Target, a DUF2528 family protein from Enterobacterales: MRINRTEIDFNGGTVTDDTLFITDFDGPVDYIDEDILLVEYANDFSVDVSFHEGSNDLSVNVIRGSDWDNPVYRKTIGLRDKSVLLQSIREAIEIAVKG

Starting binder, an antibody Fv: VH: EVQLVESGGGLVQPGGSLRLSCAASGFFFSHLEMNWVRQAPGKGLEWVGEIENEANSYTTHYAESVKGRFTISRDDSKNSLYLQMNSLKTEDTAVYYCARVRSRRVSSTRTVKSLDPWGQGTTVTVSS VL: DIVMTQTPLSLSVTPGQPASISCKSSQSLRLSKGVNSLNWVLQKPGQSPQRLIYEASKRASGVPDRFSGSGSGTDFTLKISRVEAEDVGVYYCMQGYKWPTFGQGTKLEIK

Predicted structure:
């Protein structure tokens, strides 16, 4: 399972960590970085996608300011659920942009 | 499967030089930080230094005990990590391991890190 | 430098019995998200070190569930619920909060 860069509109966000587009989520786990995506917005919101090796799943988070302890959005997605992952990233971007 | 294979160890006199290599496979070497760690005979583990990835300008960091004498470098096109050791002392006698850094972001400025895997090690003996 | 202190330095255990190793750091290893930058590393006889536990309580891939890590801040514990012959070796705690430093090691033997 791979995601192409053209499948996501970041709506003016600055991508500062994006192993997302080079990762085969059906491939070996050692080719899956724990930091998958980080997008920062001018309104001080961020979208984070992380791989959790211990539970073998992904999380999509929206972070307000520097409050990484209390994400305003969090969703856990299976490694092989491409459509759910894309939908969750798009939802997170909408939330972050609205502020 | 991730593999890290060190080479270049040997016997050298005090004041001499050696260059260690670490060949990596099974992961995106260019994305990750790499460490050198050593273990003197019968002793515990001692961190030697770290080299960051290209995104962080290949910045290097060293333990005080080796600063100014050791230089870490990498060649991402060859998936290789290097340790140049100059002005060797008897206390540099150790098994030298390369290790891959695993990291995950925990805030806008901090990551949590571990070392996995470790290579098999290469032995450096500094003796008259 | 962050000083890591392990106790005990040596442990002799009957097979099937539990084991517990303590690691204390000279400063807090706690980061955001309640995450602690504390690792446990095992070096079996004649082998290179291997990651056992990371983030204080997460088992590395392939590590049996009889191994568990706990603790936060400055006080951490590694437990083995039932020691097996293959568990012999030296256990190191390692902090990754700053430049890595290691505990002195705890040698586990079977009696």
């Amino acid at each position: 399972m791979r995601i192409n860069r053209t499948e996501i509109d970041f709506n003016g966000g600055t991508v500062t960590d994006d192993t997302l587009f080079i990762t085969d989520f059906d491939g070996p786990v050692d080719y899956i970085d724990e930091d998958i995506l980080l997008v920062e917005y001018a309104n001080d919101f961020s979208v984070d996608v992380s791989f959790h090796e211990g539970s073998n799943d992904l999380s999509v988070n929206v972070i307000r300011g520097s409050d990484w302890d209390n994400p305003v959005y969090r969703k856990t997605i299976g490694l092989r659920d491409k459509s759910v992952l894309l939908q969750s990233i798009r939802e997170a971007i909408e939330i972050a942009v609205k502020g | 499967e991730v593999q890290l294979v060190e080479s270049g160890g040997g016997l050298v006199q005090p004041g001499g030089s050696l260059r260690l290599s670490c060949a990596a496979s099974g992961f995106f070497f260019s994305h990750l930080e790499m460490n050198w760690v050593r273990q003197a005979p019968g002793k515990g583990l001692e961190w030697v230094g770290e080299i960051e990835n290209e995104a962080n300008s290949y910045t290097t960091h060293y333990a005080e005990s080796v600063k100014g004498r050791f230089t870490i470098s990498r060649d991402d096109s060859k998936n290789s990590l290097y340790l140049q050791m100059n002005s060797l002392k008897t206390e540099d006698t150790a098994v030298y391991y390369c290790a891959r850094v695993r990291s995950r972001r925990v805030s806008s400025t901090r990551t949590v890190k571990s070392l996995d895997p470790w290579g098999q090690g290469t032995t450096v003996t500094v003796s008259s | 430098d962050i000083v890591m202190t392990q106790t005990p330095l040596s442990l002799s255990v009957t097979p099937g019995q539990p084991a517990s190793i303590s690691c204390k750091s000279s400063q807090s290893l706690r980061l955001s998200k309640g995450v602690n930058s504390l690792n446990w590393v095992l070096q079996k006889p004649g082998q290179s070190p291997q990651r056992l536990i990371y983030e204080a309580s997460k088992r590395a891939s392939g590590v049996p569930d009889r191994f568990s890590g706990s603790g936060s801040g400055t006080d951490f514990t590694l437990k083995i619920s039932r020691v097996e012959a293959e568990d012999v070796g030296v256990y190191y705690c390692m902090q990754g909060y700053k430049w890595p430093t290691f505990g002195q090691g705890t040698k586990l033997e079977i009696k």

The site is rich in acidic side chains. A target loop running from Asp30 to Asp35 faces the antibody's heavy chain (HC), target Glu53 meets both that chain and the light chain (LC), and target Trp68 offers an aromatic surface to CDR-H3 and CDR-L1. Binder residues carry an HC or LC label, and numbering is sequential along each chain, with no antibody scheme applied. All structures and binding effects here are computed rather than measured.

The first candidate swaps HC serine 103 to tyrosine, and predicted binding worsens. The CDR-H3 serine only grazes target Glu34 and Asp35, and the variant cannot be placed reliably. A large ring may not fit beside this loop. The starting binder remains the working design.

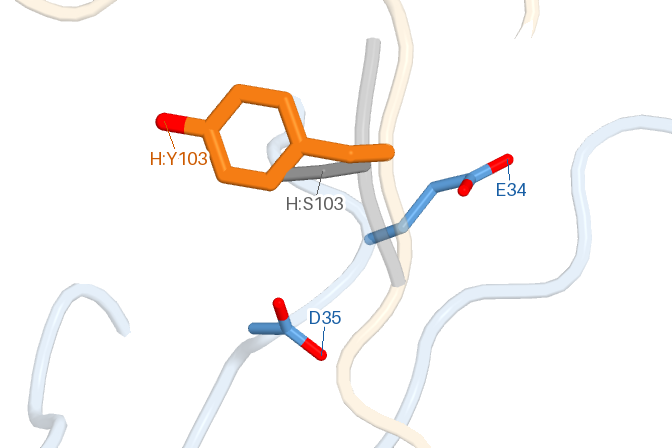
HC serine 103 to tyrosine, with the old side chain gray, the new one orange, and target Glu34 and Asp35 blue. Dashes in these pictures mark polar contacts in a single prediction; some don't hold up in repeat predictions, and the text doesn't count them.

The variant pairing HC arginine 105 to asparagine with LC lysine 33 to tyrosine is a keeper, predicted to bind better. In CDR-H3, asparagine trades a salt bridge to target Asp17 and contact with Leu38 for side-chain hydrogen bonds to Asp17 and Asp35. In CDR-L1, tyrosine keeps the lysine's contacts with target Trp68 and Asp69, reaches Ile63, and hydrogen bonds to Asp48 and Asn61. Either swap could be responsible, and both enter the working design.

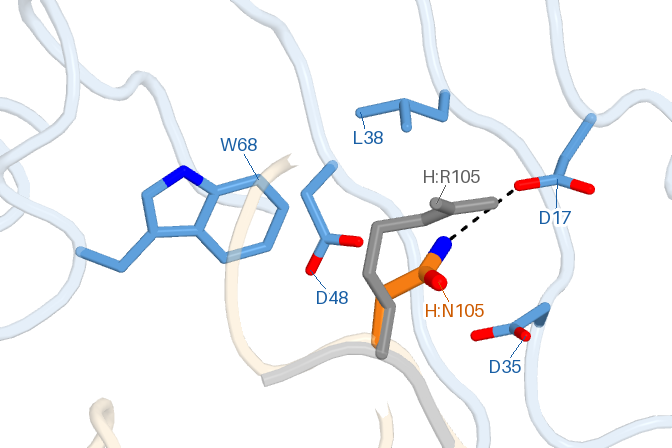
HC arginine 105 to asparagine among target Asp17, Asp35, Leu38 and Trp68.

Versus the working design, returning LC tyrosine 33 to lysine is predicted to bind far worse. No dependable structure emerges, but this isolated reversal suggests that the tyrosine's ring and hydroxyl matter in this setting.

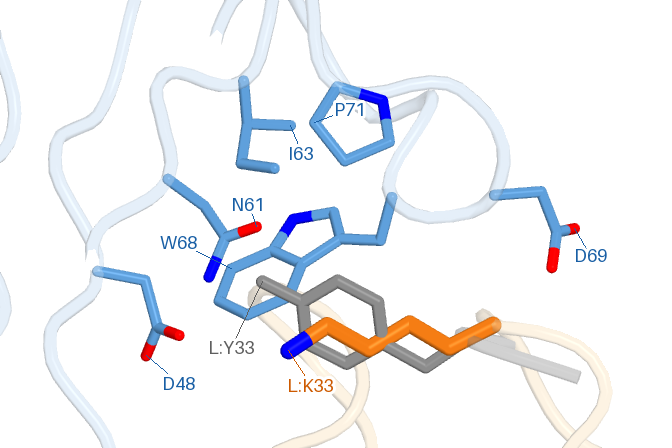
LC tyrosine 33 to lysine, overlaid on the earlier pose, near target Asp48, Asn61 and Trp68.

With HC serine 107 to tyrosine, the binder is expected to grip far less tightly. The CDR-H3 serine rests against target Trp68, where a bulky replacement may be crowded, though the variant's geometry is uncertain.

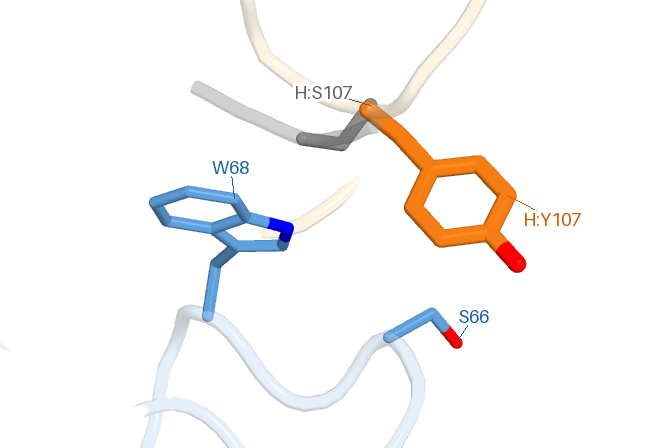
HC serine 107 to tyrosine beside target Ser66 and Trp68.

Next come HC phenylalanine 27 to glycine and HC serine 107 to glycine. The computed verdict is a large loss. The original residues supply a backbone hydrogen bond to target Tyr31 and contact with Trp68, respectively. Glycines could loosen both CDR-H1 and CDR-H3, but there is no trustworthy model, and the two effects cannot be separated.

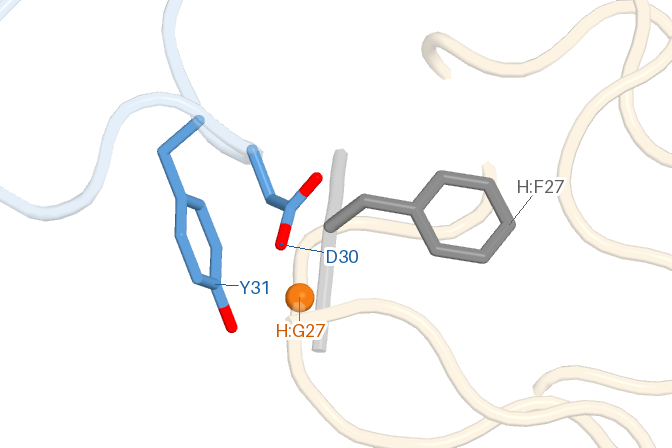
HC phenylalanine 27 to glycine, overlaid on the earlier pose, by target Asp30 and Tyr31.

With HC arginine 104 to histidine and HC serine 108 to threonine, the binder is predicted to bind far less avidly. In CDR-H3, the arginine lies along target Glu34, Ser50 and His52, while the serine skims Glu40 and Trp68. The new arrangement is unresolved. Losing a long, positive side chain is a plausible cause, although threonine may contribute.

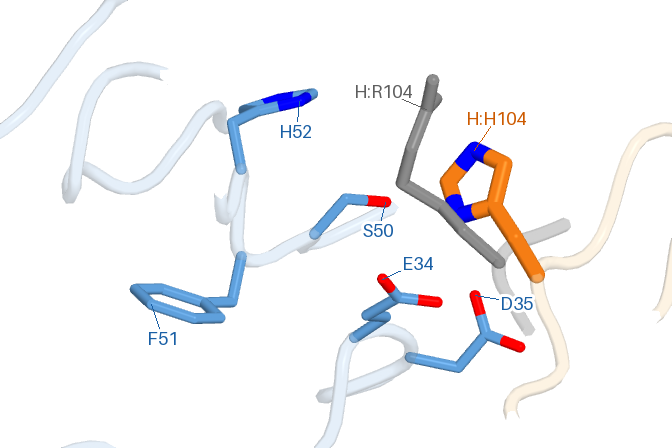
HC arginine 104 to histidine near target Glu34, Ser50 and His52.

Predicted binding with HC leucine 32 to arginine improves. The CDR-H1 leucine hardly reaches target Asp33, whereas arginine forms salt bridges with both Asp33 and Glu34. That charge match apparently outweighs losses elsewhere, including the hydrogen bond from LC Tyr33 to target Asp48. The swap joins the working design.

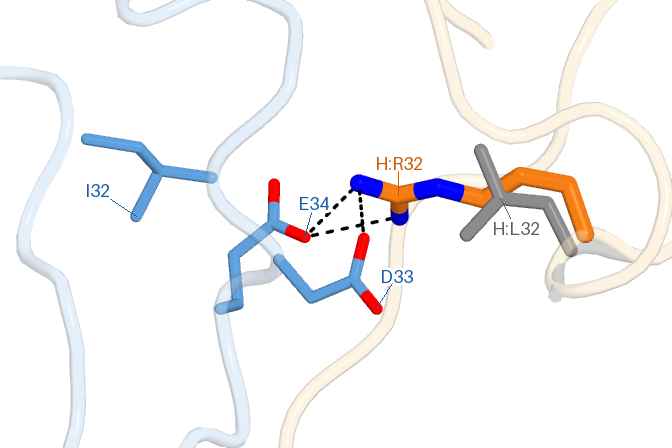
HC leucine 32 to arginine beside target Ile32, Asp33 and Glu34.

The candidate combining HC arginine 102 to lysine with LC tyrosine 33 to lysine shows no real gain or loss in predicted binding. The CDR-H3 lysine keeps the salt bridge to target Glu34 and adds one to Glu53. The LC lysine contacts target Asp69 but gives up the ring's packing against Asp67 and Trp68. That swap was costly alone, so HC Lys102 or the recently added HC Arg32 may compensate. Neither lysine is carried forward.

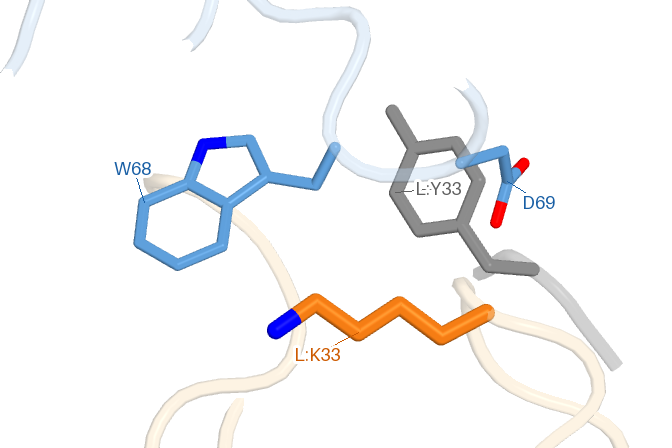
LC tyrosine 33 to lysine near target Trp68 and Asp69, with the old binder overlaid on the new pose.

Compared with the working design, HC phenylalanine 27 to aspartate binds far worse in the prediction. The phenylalanine only brushes target Asp30 and Tyr31, so lost contacts explain little, and the variant's placement is unclear. The ring may support the shape of CDR-H1, and aspartate may also repel target Asp30.

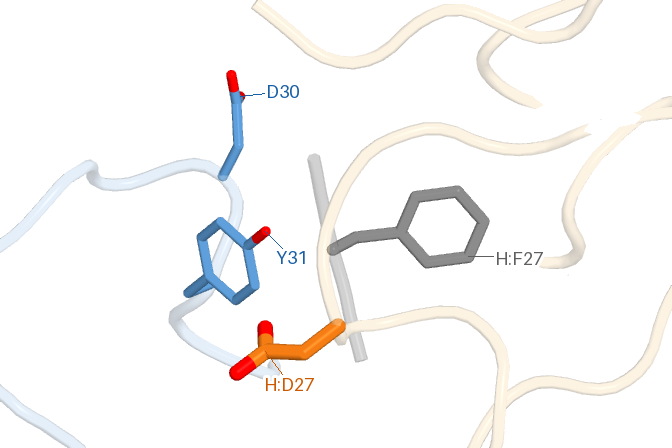
HC phenylalanine 27 to aspartate, superimposed on the earlier pose, with target Asp30 and Tyr31.

The HC valine 106 to tyrosine form has a far weaker predicted grip. The CDR-H3 valine makes only glancing contact with target Trp68, while tyrosine packs against it and adds a backbone hydrogen bond. Neighbouring HC Asn105 loses its own contact with that tryptophan, but the contacts do not account for so large a drop.

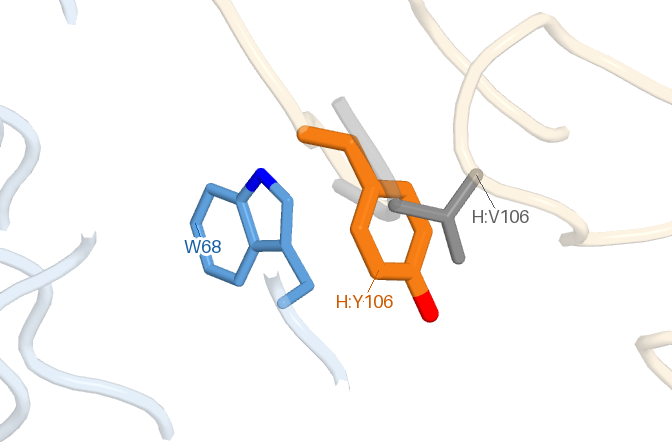
HC valine 106 to tyrosine next to target Trp68.

Another candidate joins HC arginine 32 to tyrosine with HC serine 103 to asparagine. The predicted result is a heavy loss, with no reliable structure to inspect. Tyrosine cannot replace the arginine's salt bridges to target Asp33 and Glu34, and asparagine adds bulk near Glu34 and Asp35. Either could hurt.

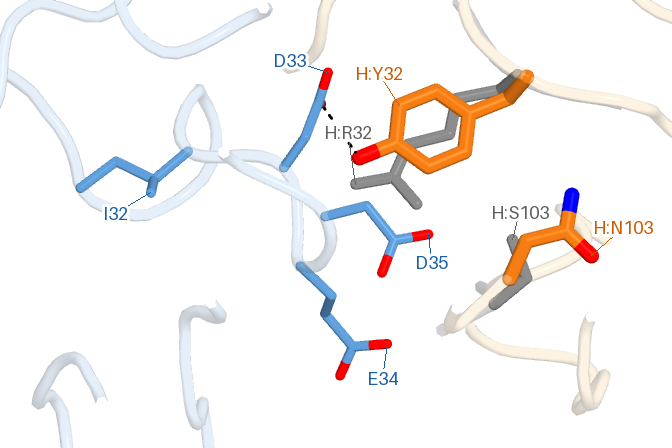
HC arginine 32 to tyrosine and HC serine 103 to asparagine along target Ile32 to Asp35.

With HC arginine 102 to glutamate, the binder is expected to hold the target far more weakly. The arginine's salt bridge to target Glu34 is no longer possible. Although the new pose is uncertain, repulsion from target Glu34 and Glu53 is a likely explanation, consistent with lysine being tolerated here in a paired swap.

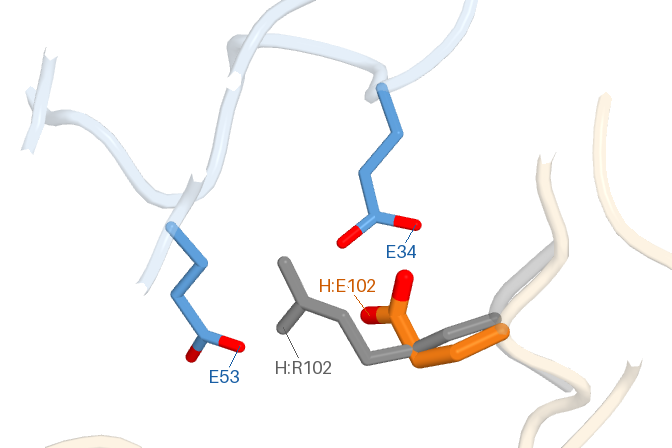
HC arginine 102 to glutamate near target Glu34 and Glu53.

Modelled binding with LC tyrosine 33 to aspartate worsens sharply. The tyrosine now lies against target Asp67, Trp68 and Asp69. The variant yields no convincing complex, but a short acid would presumably sacrifice that packing and bring like charges together.

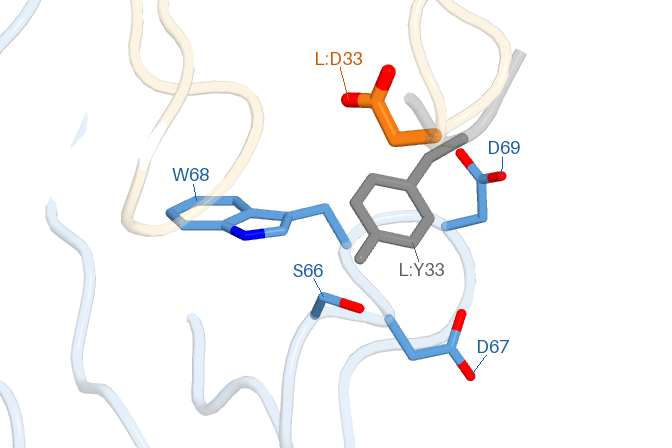
LC tyrosine 33 to aspartate by target Asp67, Trp68 and Asp69.

The variant with HC phenylalanine 28 to tyrosine and LC valine 35 to histidine is dropped, as it is predicted to bind worse. Either CDR-H1 ring sits against target Tyr31, and neither residue at LC 35 in CDR-L1 touches the target consistently. HC Arg102 loses packing with target Glu34, but the cause of the decline is unclear.

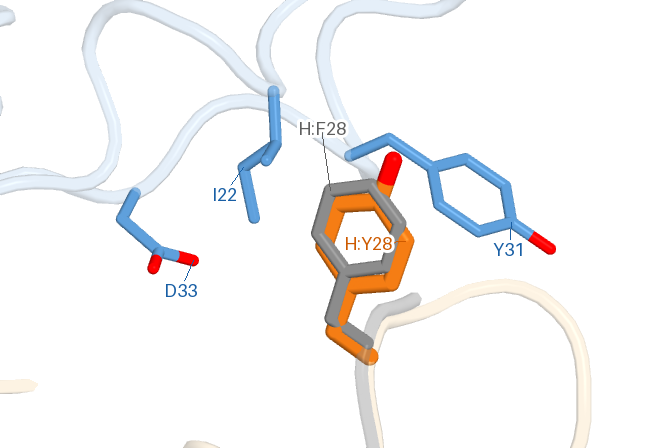
HC phenylalanine 28 to tyrosine with target Ile22, Tyr31 and Asp33.

Against the working design, HC serine 108 to leucine is predicted to bind far better. Serine scarcely meets target Trp68, while leucine nestles against Leu38, Glu40 and Trp68, probably burying hydrophobic surface that serine leaves open. Elsewhere, LC Tyr33 regains hydrogen bonds to target Asp48 and Asn61, and HC Arg104 again touches target Ser50. The leucine is carried forward.

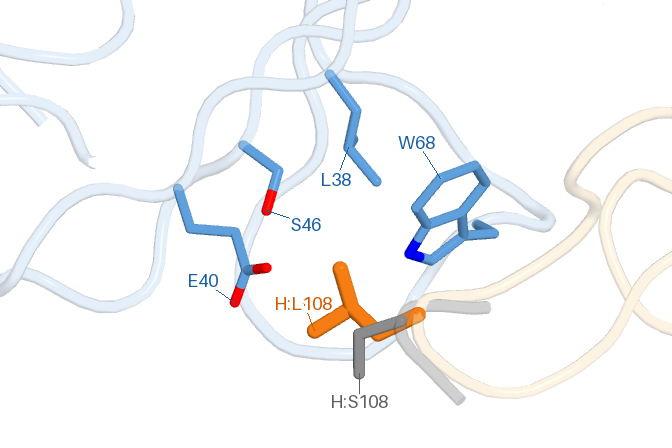
HC serine 108 to leucine among target Leu38, Glu40 and Trp68.

The form carrying HC arginine 32 to asparagine and HC asparagine 105 to arginine is computed to grip about as tightly. HC 32 loses its salt bridges to target Asp33 and Glu34, while HC 105 gains bridges to target Asp17 and Asp48 and contact with Leu38. The changes may offset each other, and the working design stays as it is.

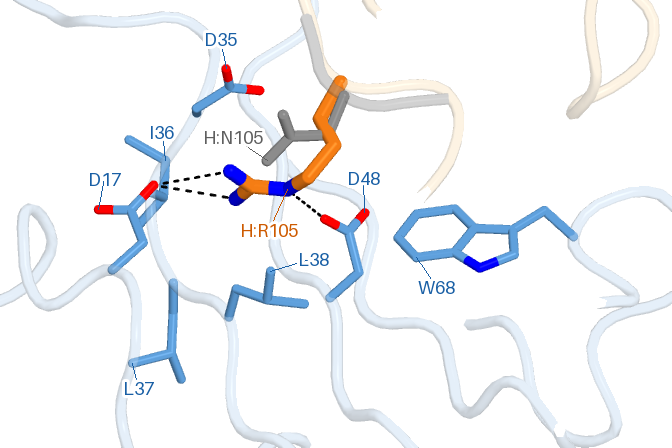
HC asparagine 105 to arginine among target Asp17, Asp35, Leu38, Asp48 and Trp68.

For LC tyrosine 33 to asparagine, the computed verdict is a large loss. Tyrosine hydrogen bonds to target Asp48 and Asn61 while leaning on Trp68, whereas asparagine only grazes Trp68 and Asp69. It seems too short to span the same surface. HC Arg104 also loses contact with target Ser50 and His52.

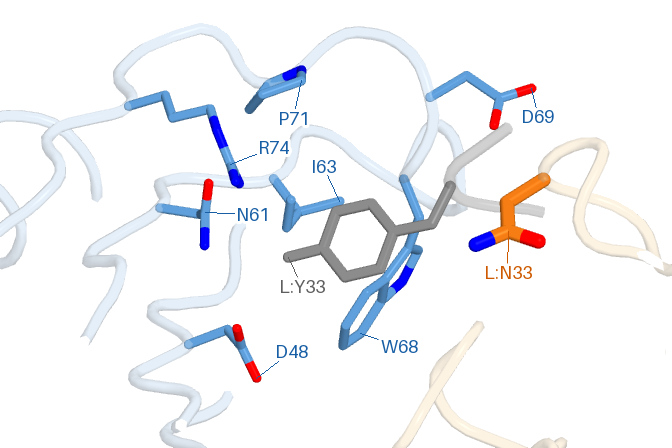
LC tyrosine 33 to asparagine near target Asp48, Asn61, Trp68 and Asp69.

The best design overall carries HC leucine 32 to arginine, HC arginine 105 to asparagine, HC serine 108 to leucine and LC lysine 33 to tyrosine. It is predicted to bind far better than the start, with a confidently modelled interface.

Final sequence: VH: EVQLVESGGGLVQPGGSLRLSCAASGFFFSHREMNWVRQAPGKGLEWVGEIENEANSYTTHYAESVKGRFTISRDDSKNSLYLQMNSLKTEDTAVYYCARVRSRNVSLTRTVKSLDPWGQGTTVTVSS VL: DIVMTQTPLSLSVTPGQPASISCKSSQSLRLSYGVNSLNWVLQKPGQSPQRLIYEASKRASGVPDRFSGSGSGTDFTLKISRVEAEDVGVYYCMQGYKWPTFGQGTKLEIK

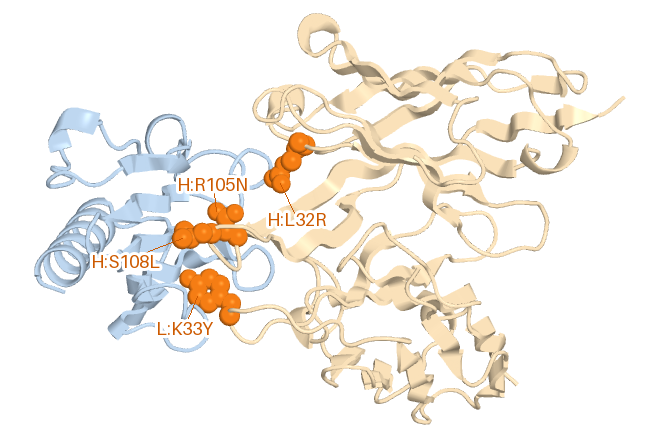
The final complex, with the target pale blue, the binder pale orange, and side chains that differ from the start as orange spheres.

For this target, the predictions favor positive charge facing Asp33, Glu34 and Glu53, supplied by arginines at HC 32, 102 and 104. Lysine may also serve at HC 102. Around target Trp68, they favor a hydrophobic leucine at HC 108 and a tyrosine at LC 33 that can both pack and reach hydrogen bond partners. HC 105 appears to suit a side chain that engages target Asp17 and Asp35, with asparagine and arginine both plausible.

The predictions also favor keeping phenylalanine at HC 27 and modest side chains at HC 103, 106 and 107, where tyrosine fares poorly. They argue against short polar residues at LC 33, and against acids at HC 27, HC 102 or LC 33, each of which faces negative charge on the target.